# Side-chain requirements of a minibinder against a bacterial SinR family protein

The site on this bacterial SinR family protein posed a problem of mixed chemistry. Lysines and a glutamate lay among aromatic rings, a methionine and glycines, on a surface built from helices, strands and a loop. A binder had to cover the nonpolar parts without taking water away from charged groups and leaving them unpaired.

Target sequence: MNTFLISYDLSNPGQRYGDLSKKIKSYTKWAKLMESCWCICTDDSAKVVRDNLESVIDANDSIFVGKLSGEAAWYGITKNVTDWLHKNL

Starting minibinder, 92 residues: MKEKLRKLILELLEAAEEVEGKKAKELSPKEKERISDLIIKIYIAIKILGGPKEKEMIEKVFIFEDVLSGAIDETVEKVLAEEGLKILEELQ

Computed backbone of the complex, before any changes:
């Protein structure tokens, strides 16, 4: 199982966020890092994850899905999510 | 938008009460879905409302997400009620 960073930019703060959040939370492990940034754990490829999430956003939105190598650094993220990252990166 | 947000928080507290004593991994899929849907609606309502308290309220939404993801080792009801009440007080 690999860990992926998901980052997006939704042109409209309301309508697509709900659908996107539901898709992200459908993965076995997930954490919300920032307002528009999440991590998930899955055996799917980045392309499969991107295609799954792309199905619920529109042409004016942007999304990035990147597999994490295990090395990362951050600031200003909650202690609970920090613990999640240490466990799952 | 303020009254809509208040109503959503009250619904969250009702949902929290119905799962009293349960940690996130003990919730049924239906219970998780209802709470997740309310958290989503609350987040959207906060973003539309905006204002000087937006950042503080968003921080509480992150705590809702933390308990639902299992990152907080507390019962879901305790966390949602404690932080949800703080949002209600800010709306008064």
């Amino acid at each position: 199982m690999n860990t992926f960073l998901i980052s997006y930019d939704l042109s409209n703060p309301g309508q697509r966020y709900g659908d996107l959040s539901k898709k992200i939370k459908s993965y076995t492990k997930w954490a919300k890092l920032m307002e528009s940034c999440w991590c998930i754990c899955t055996d799917d490829s980045a392309k499969v994850v991107r295609d799954n999430l792309e199905s619920v956003i529109d042409a004016n939105d942007s999304i990035f899905v990147g597999k994490l190598s295990g090395e990362a650094a951050w600031y200003g993220i909650t202690k609970n999510v920090t613990d999640w990252l240490h466990k799952n990166l | 938008m303020k009254e809509k947000l208040r109503k959503l928080i009250l619904e969250l507290l009702e949902a929290a009460e119905e799962v009293e004593g349960k940690k996130a991994k003990e919730l049924s899929p239906k219970e998780k879905e209802r709470i997740s849907d309310l958290i989503i609606k609350i987040y959207i309502a906060i973003k539309i409302l905006g204002g000087p308290k937006e950042k503080e309220m968003i921080e509480k939404v992150f705590i809702f997400e933390d308990v639902l993801s299992g990152a907080i080792d507390e019962t879901v009801e305790k966390v949602l009620a404690e932080e949800g009440l703080k949002i209600l007080e800010e709306l008064q």

All structures and binding outcomes described here were computed, and none was measured.

In the starting design, the binder's second helix lay along target residues G14 to K25 and reached target E35. Its third helix and the following loop met target K25, W30, K32, M34, E35, T78 and N80. Each mutant was built on the running best and compared with it, and every mutation was made in the binder.

## I44→V

Binder I44, in the second helix, rested against target G14 and Y17. Following I44→V, the complex was predicted to be about equally stable, and the starting design remained the running best. Valine, one carbon smaller, only grazed those residues, which suggested that this packing contributed little in the starting design.

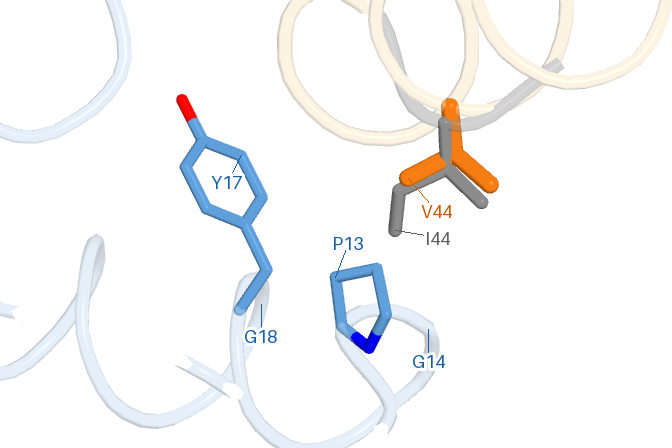
I44→V beside target P13, G14, Y17 and G18, with the old side chain in gray, the new one in orange and the target's residues in blue. Only one of the repeated predictions is pictured each time, with dashes for its possible hydrogen bonds; the text follows the consensus of the predictions, so the two can differ.

## Y43→T

The neighbouring binder residue, Y43, lay against target Y17 and E35 and was hydrogen bonded to the glutamate. All told, the Y43→T mutant was expected to bind more weakly, and tyrosine was retained. The mutant could not be placed reliably on the target. Threonine keeps a hydroxyl but lacks the ring and its reach, so it probably could not replace either interaction.

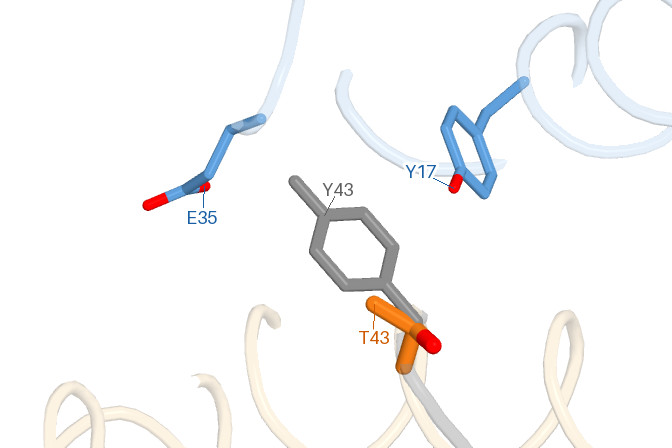
Y43→T, laid onto the earlier design's pose, with target Y17 and E35.

## D66→N

In the third helix, binder D66 formed a hydrogen bond to target T78 and touched N80. For D66→N, the predicted outcome was a large gain of affinity, and this mutant became the running best.

Asparagine bonded to the backbone of target K32 and lay against K32 and V81. Elsewhere, binder A71 exchanged target N80 for W84, binder I40 reached target K22, and binder I44 lost target Y17. An amide is about the size of a carboxylate, but it can donate a hydrogen bond and costs less to bury, which may explain the preference.

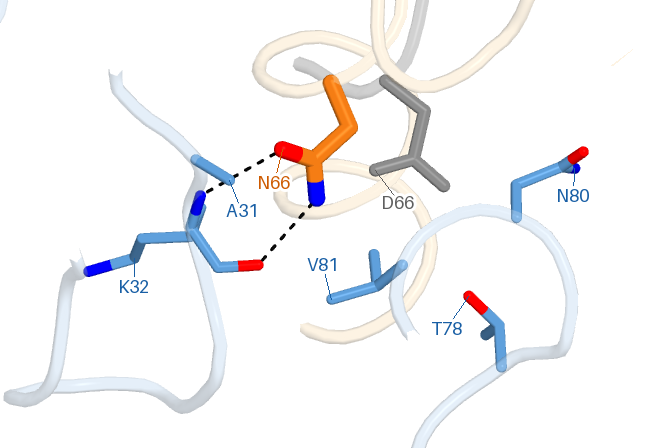
D66→N among target A31, K32, T78, N80 and V81.

## S69→V

Binder S69, late in the third helix, sat against target W30. Following S69→V, the modelled complex was far less stable, and the mutation was dropped. No dependable pose was available to explain the loss. A nonpolar group might seem suited to a tryptophan, but branched valine may have been too bulky here, or poorly suited to the end of the helix.

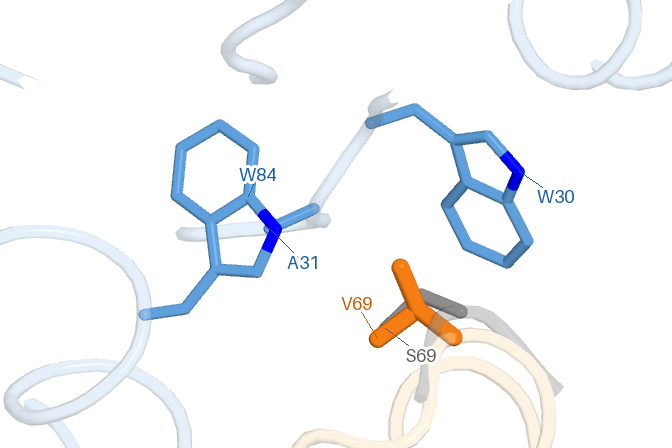
S69→V near target W30, A31 and W84.

## F62→I

Binder F62, in the third helix, spread across target K32, M34 and E35. The F62→I mutant was predicted to bind far more strongly, and I62 joined N66 in the running best.

Isoleucine kept the contacts with K32 and M34 but left E35, while binder E65 gained a contact with target W38. The smaller hydrocarbon plausibly covered the methionine and the lysine's nonpolar stem without crowding the glutamate.

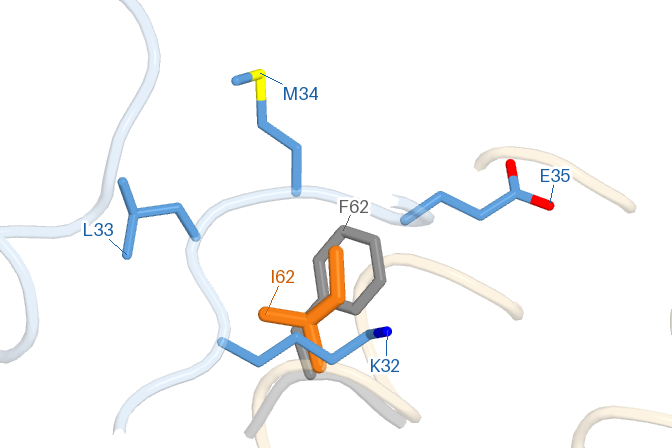
F62→I against target K32, L33, M34 and E35.

## I62→Y

The mutation I62→Y put a ring back where binder I62 touched target K32 and M34. The computed outcome was a large loss of affinity, so isoleucine stayed.

Tyrosine contacted K32, M34 and E35 and bonded to the E35 backbone, and binder I40 regained target S21. These added contacts did not account for the loss. As with phenylalanine, a ring pressing on E35 may have cost more than it contributed.

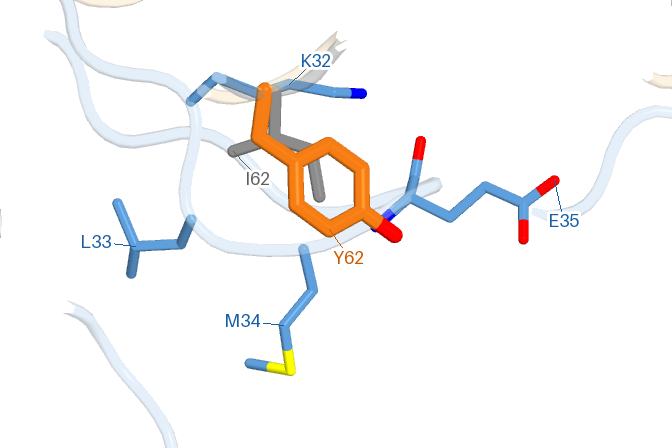
I62→Y with target K32, L33, M34 and E35.

## I62→Q

Glutamine was next substituted for binder I62, over target K32 and M34. Following I62→Q, the complex was predicted to be much less stable, and the running best was unchanged. The mutant's placement was uncertain. Taken with the aromatic variants, the result suggested that this position needed a side chain that was nonpolar as well as compact.

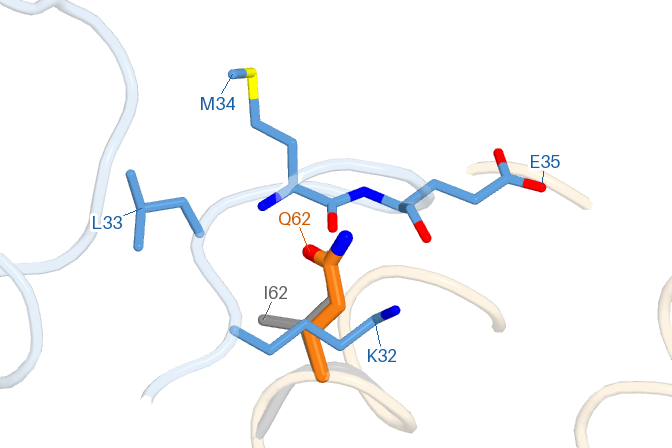
I62→Q, superimposed on the earlier design's pose, with target K32, L33, M34 and E35.

## K47→M

Binder K47, in the second helix, touched target P13 and formed a salt bridge with target E35. Overall, the K47→M mutant was expected to bind far more weakly and was set aside. Methionine made only glancing contact with either residue. Because it has much of lysine's length but no charge, the missing salt bridge was the likely cause.

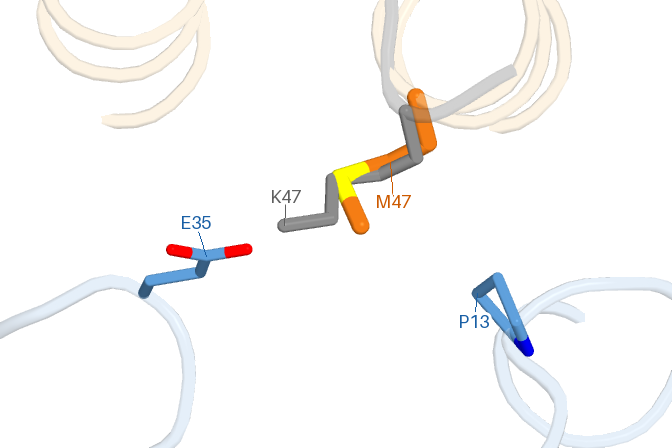
K47→M beside target P13 and E35.

## I72→K

Binder I72, in the loop after the third helix, leaned on target N80. For I72→K, the prediction was a loss of affinity, and isoleucine was kept.

Lysine still touched N80, while binder E65 lost target W38 and gained a hydrogen bond to target Y17. These shifts offered no clear explanation, although added positive charge may have been unwelcome at a lysine-rich site.

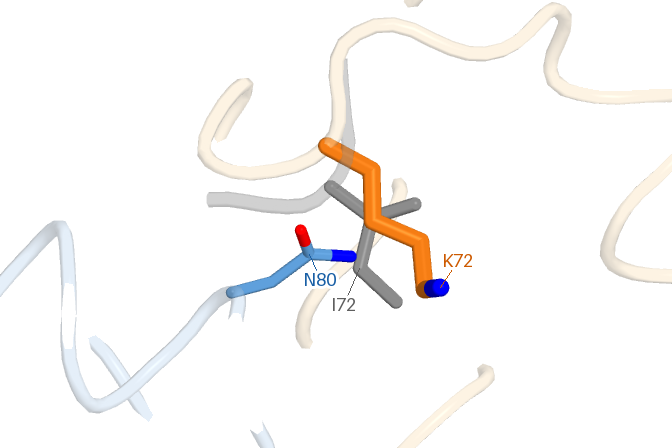
I72→K next to target N80.

## N66→H + I72→E

Binder N66 bonded to the target K32 backbone and touched V81, while binder I72 met target N80. Following N66→H + I72→E, the computed complex was far less stable, and neither mutation was carried forward.

Histidine bonded instead to the N80 backbone and lay against target N80, V81 and W84, and glutamate also bonded to N80. Binder E65 lost target W38, and binder A71 lost W84. Giving up the K32 backbone bond was a plausible cause, but the effects of the two mutations could not be separated.

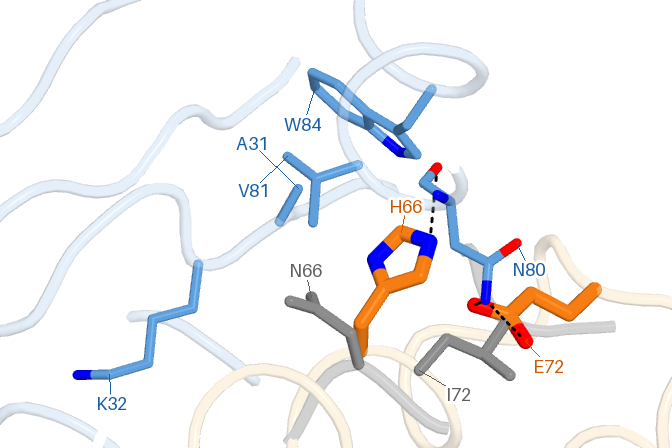
N66→H + I72→E with target A31, K32, N80, V81 and W84.

## I40→D + E65→D

Binder I40, in the second helix, contacted target Y17, G18 and K22. Binder E65, in the third, paired with target K25 and lay against K32 and W38. All told, the I40→D + E65→D mutant was predicted to bind more strongly, and it became the running best.

D40 remained against Y17 and G18, adding a hydrogen bond to target S21 and a salt bridge with K25. D65 formed salt bridges with both K25 and K32, and binder I44 gained target P13 and Y17. The short carboxylates appeared to suit the target's lysines, though this mutant alone could not apportion the credit.

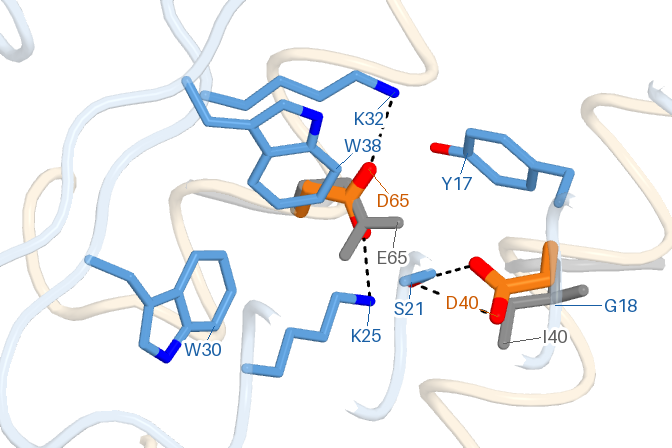
I40→D + E65→D among target Y17, G18, S21, K25, W30, K32 and W38.

## K47→R

Binder K47 still lay against target E35 and formed a salt bridge with it. For K47→R, the predicted outcome was essentially no change in affinity, and lysine remained. Arginine preserved the salt bridge without the packing. Set beside the methionine mutant, this implied that positive charge mattered more than exact shape.

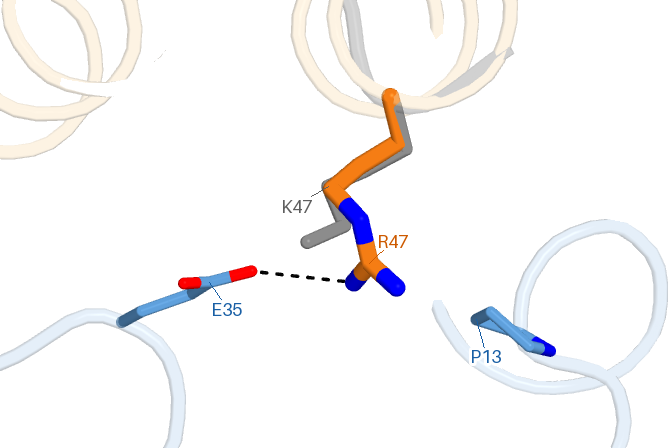
K47→R beside target P13 and E35.

## I62→W + D65→L

Binder I62 covered target K32 and M34, and binder D65 paired with target K25 and K32. Following I62→W + D65→L, the modelled complex was much less stable, and both mutations were discarded.

Tryptophan extended onto target E35, while leucine touched target W30, K32 and W38 but could form no salt bridges. Binder D40 lost target G18, and binder I58 lost E35. The large ring, the missing charge or both could have been responsible.

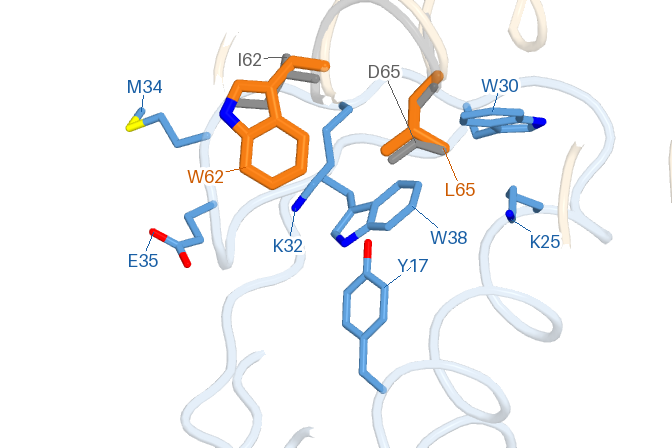
I62→W + D65→L with target Y17, K25, W30, K32, M34, E35 and W38.

## D40→L

Binder D40 rested on target Y17 and G18, bonded to S21 and paired with K25. The D40→L mutant was expected to bind far more weakly, so aspartate was retained.

Leucine kept the packing but lost both polar interactions, and binder I44 lost target P13 and Y17. This single mutation supported a role for D40 itself, probably in satisfying the target's serine and lysine, which a hydrocarbon of similar shape could not do.

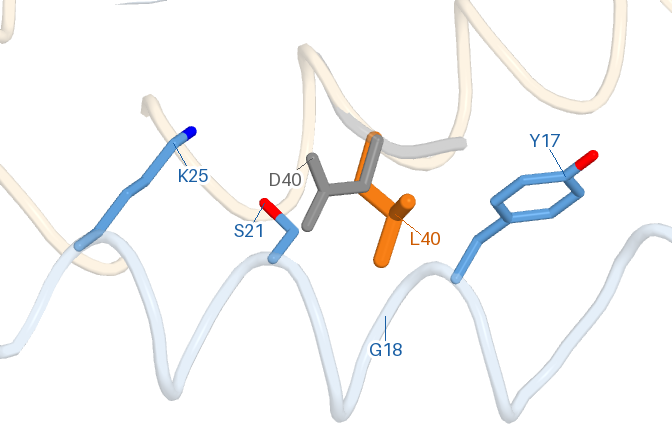
D40→L against target Y17, G18, S21 and K25.

## N66→Q

Binder N66 lay against target K32 and bonded to its backbone. For N66→Q, the computed outcome was a loss of affinity, and asparagine stayed.

Glutamine kept the backbone bond, added one to target T78 and touched V81. Binder I62 gained packing against target E35 as binder K47 lost it, and binder I44 lost target P13. The extra methylene may have displaced the binder enough to disturb these more distant contacts.

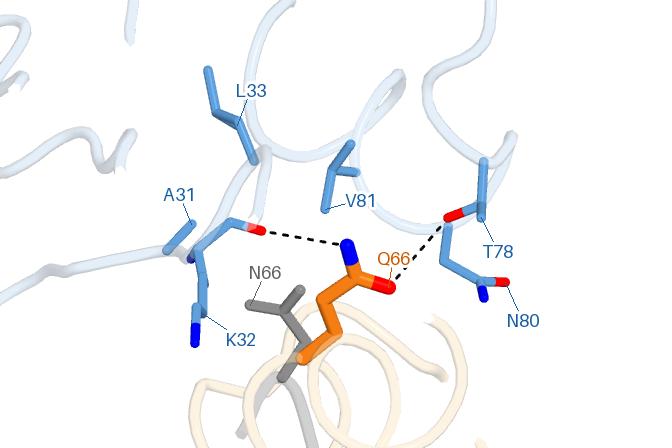
N66→Q among target A31, K32, L33, T78, N80 and V81.

## K25→Y

The binder's own K25, distinct from target K25, lay in a loop and had no persistent contact with the target. Following K25→Y, the complex was predicted to be about as stable as before, and the running best was unchanged. Tyrosine made no lasting contact either, consistent with a position outside the interface.

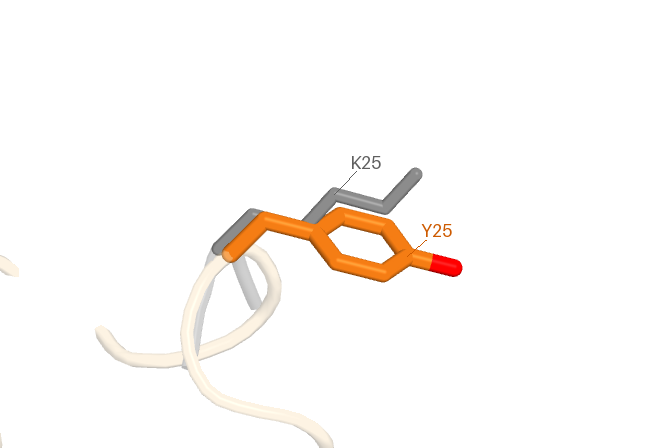
Binder K25→Y, with no target residue close enough to be drawn.

## The final design

The best design overall carried I40→D + F62→I + E65→D + D66→N. It was predicted to bind far more strongly than the starting design, and its interface was modelled with confidence.

Final sequence: MKEKLRKLILELLEAAEEVEGKKAKELSPKEKERISDLIDKIYIAIKILGGPKEKEMIEKVIIFDNVLSGAIDETVEKVLAEEGLKILEELQ

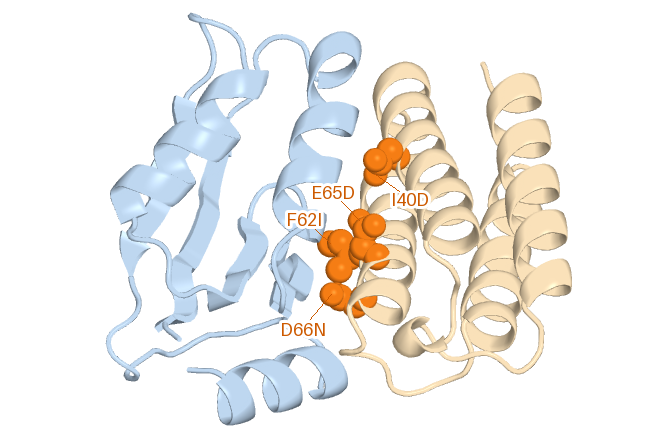
The whole final complex, with the target in pale blue, the binder in pale orange and the side chains that differ from the start as orange spheres.

## What this target wants from a binder

The predictions favored complementary charges across the interface. Aspartates at binder positions 40 and 65 together engaged target S21, K25 and K32. Target E35 was best met by lysine or arginine at binder position 47, alongside the ring and hydroxyl of binder Y43.

Along the third helix, they favored closely fitted side chains: compact, nonpolar isoleucine at 62 over target K32 and M34, a short neutral amide at 66 against the K32 backbone, and small serine at 69 beside target W30. Isoleucine was preferred to lysine at binder position 72, whereas position 44 tolerated valine and position 25 tolerated tyrosine.

The predictions argued against replacing the charges at binder positions 40 or 47 with nonpolar groups, and against threonine at 43, a ring or glutamine at 62, an acid or a longer amide at 66, and valine at 69. Additional contacts did not reliably raise predicted affinity, which appeared to depend more on matching each side chain's size and charge to its surroundings.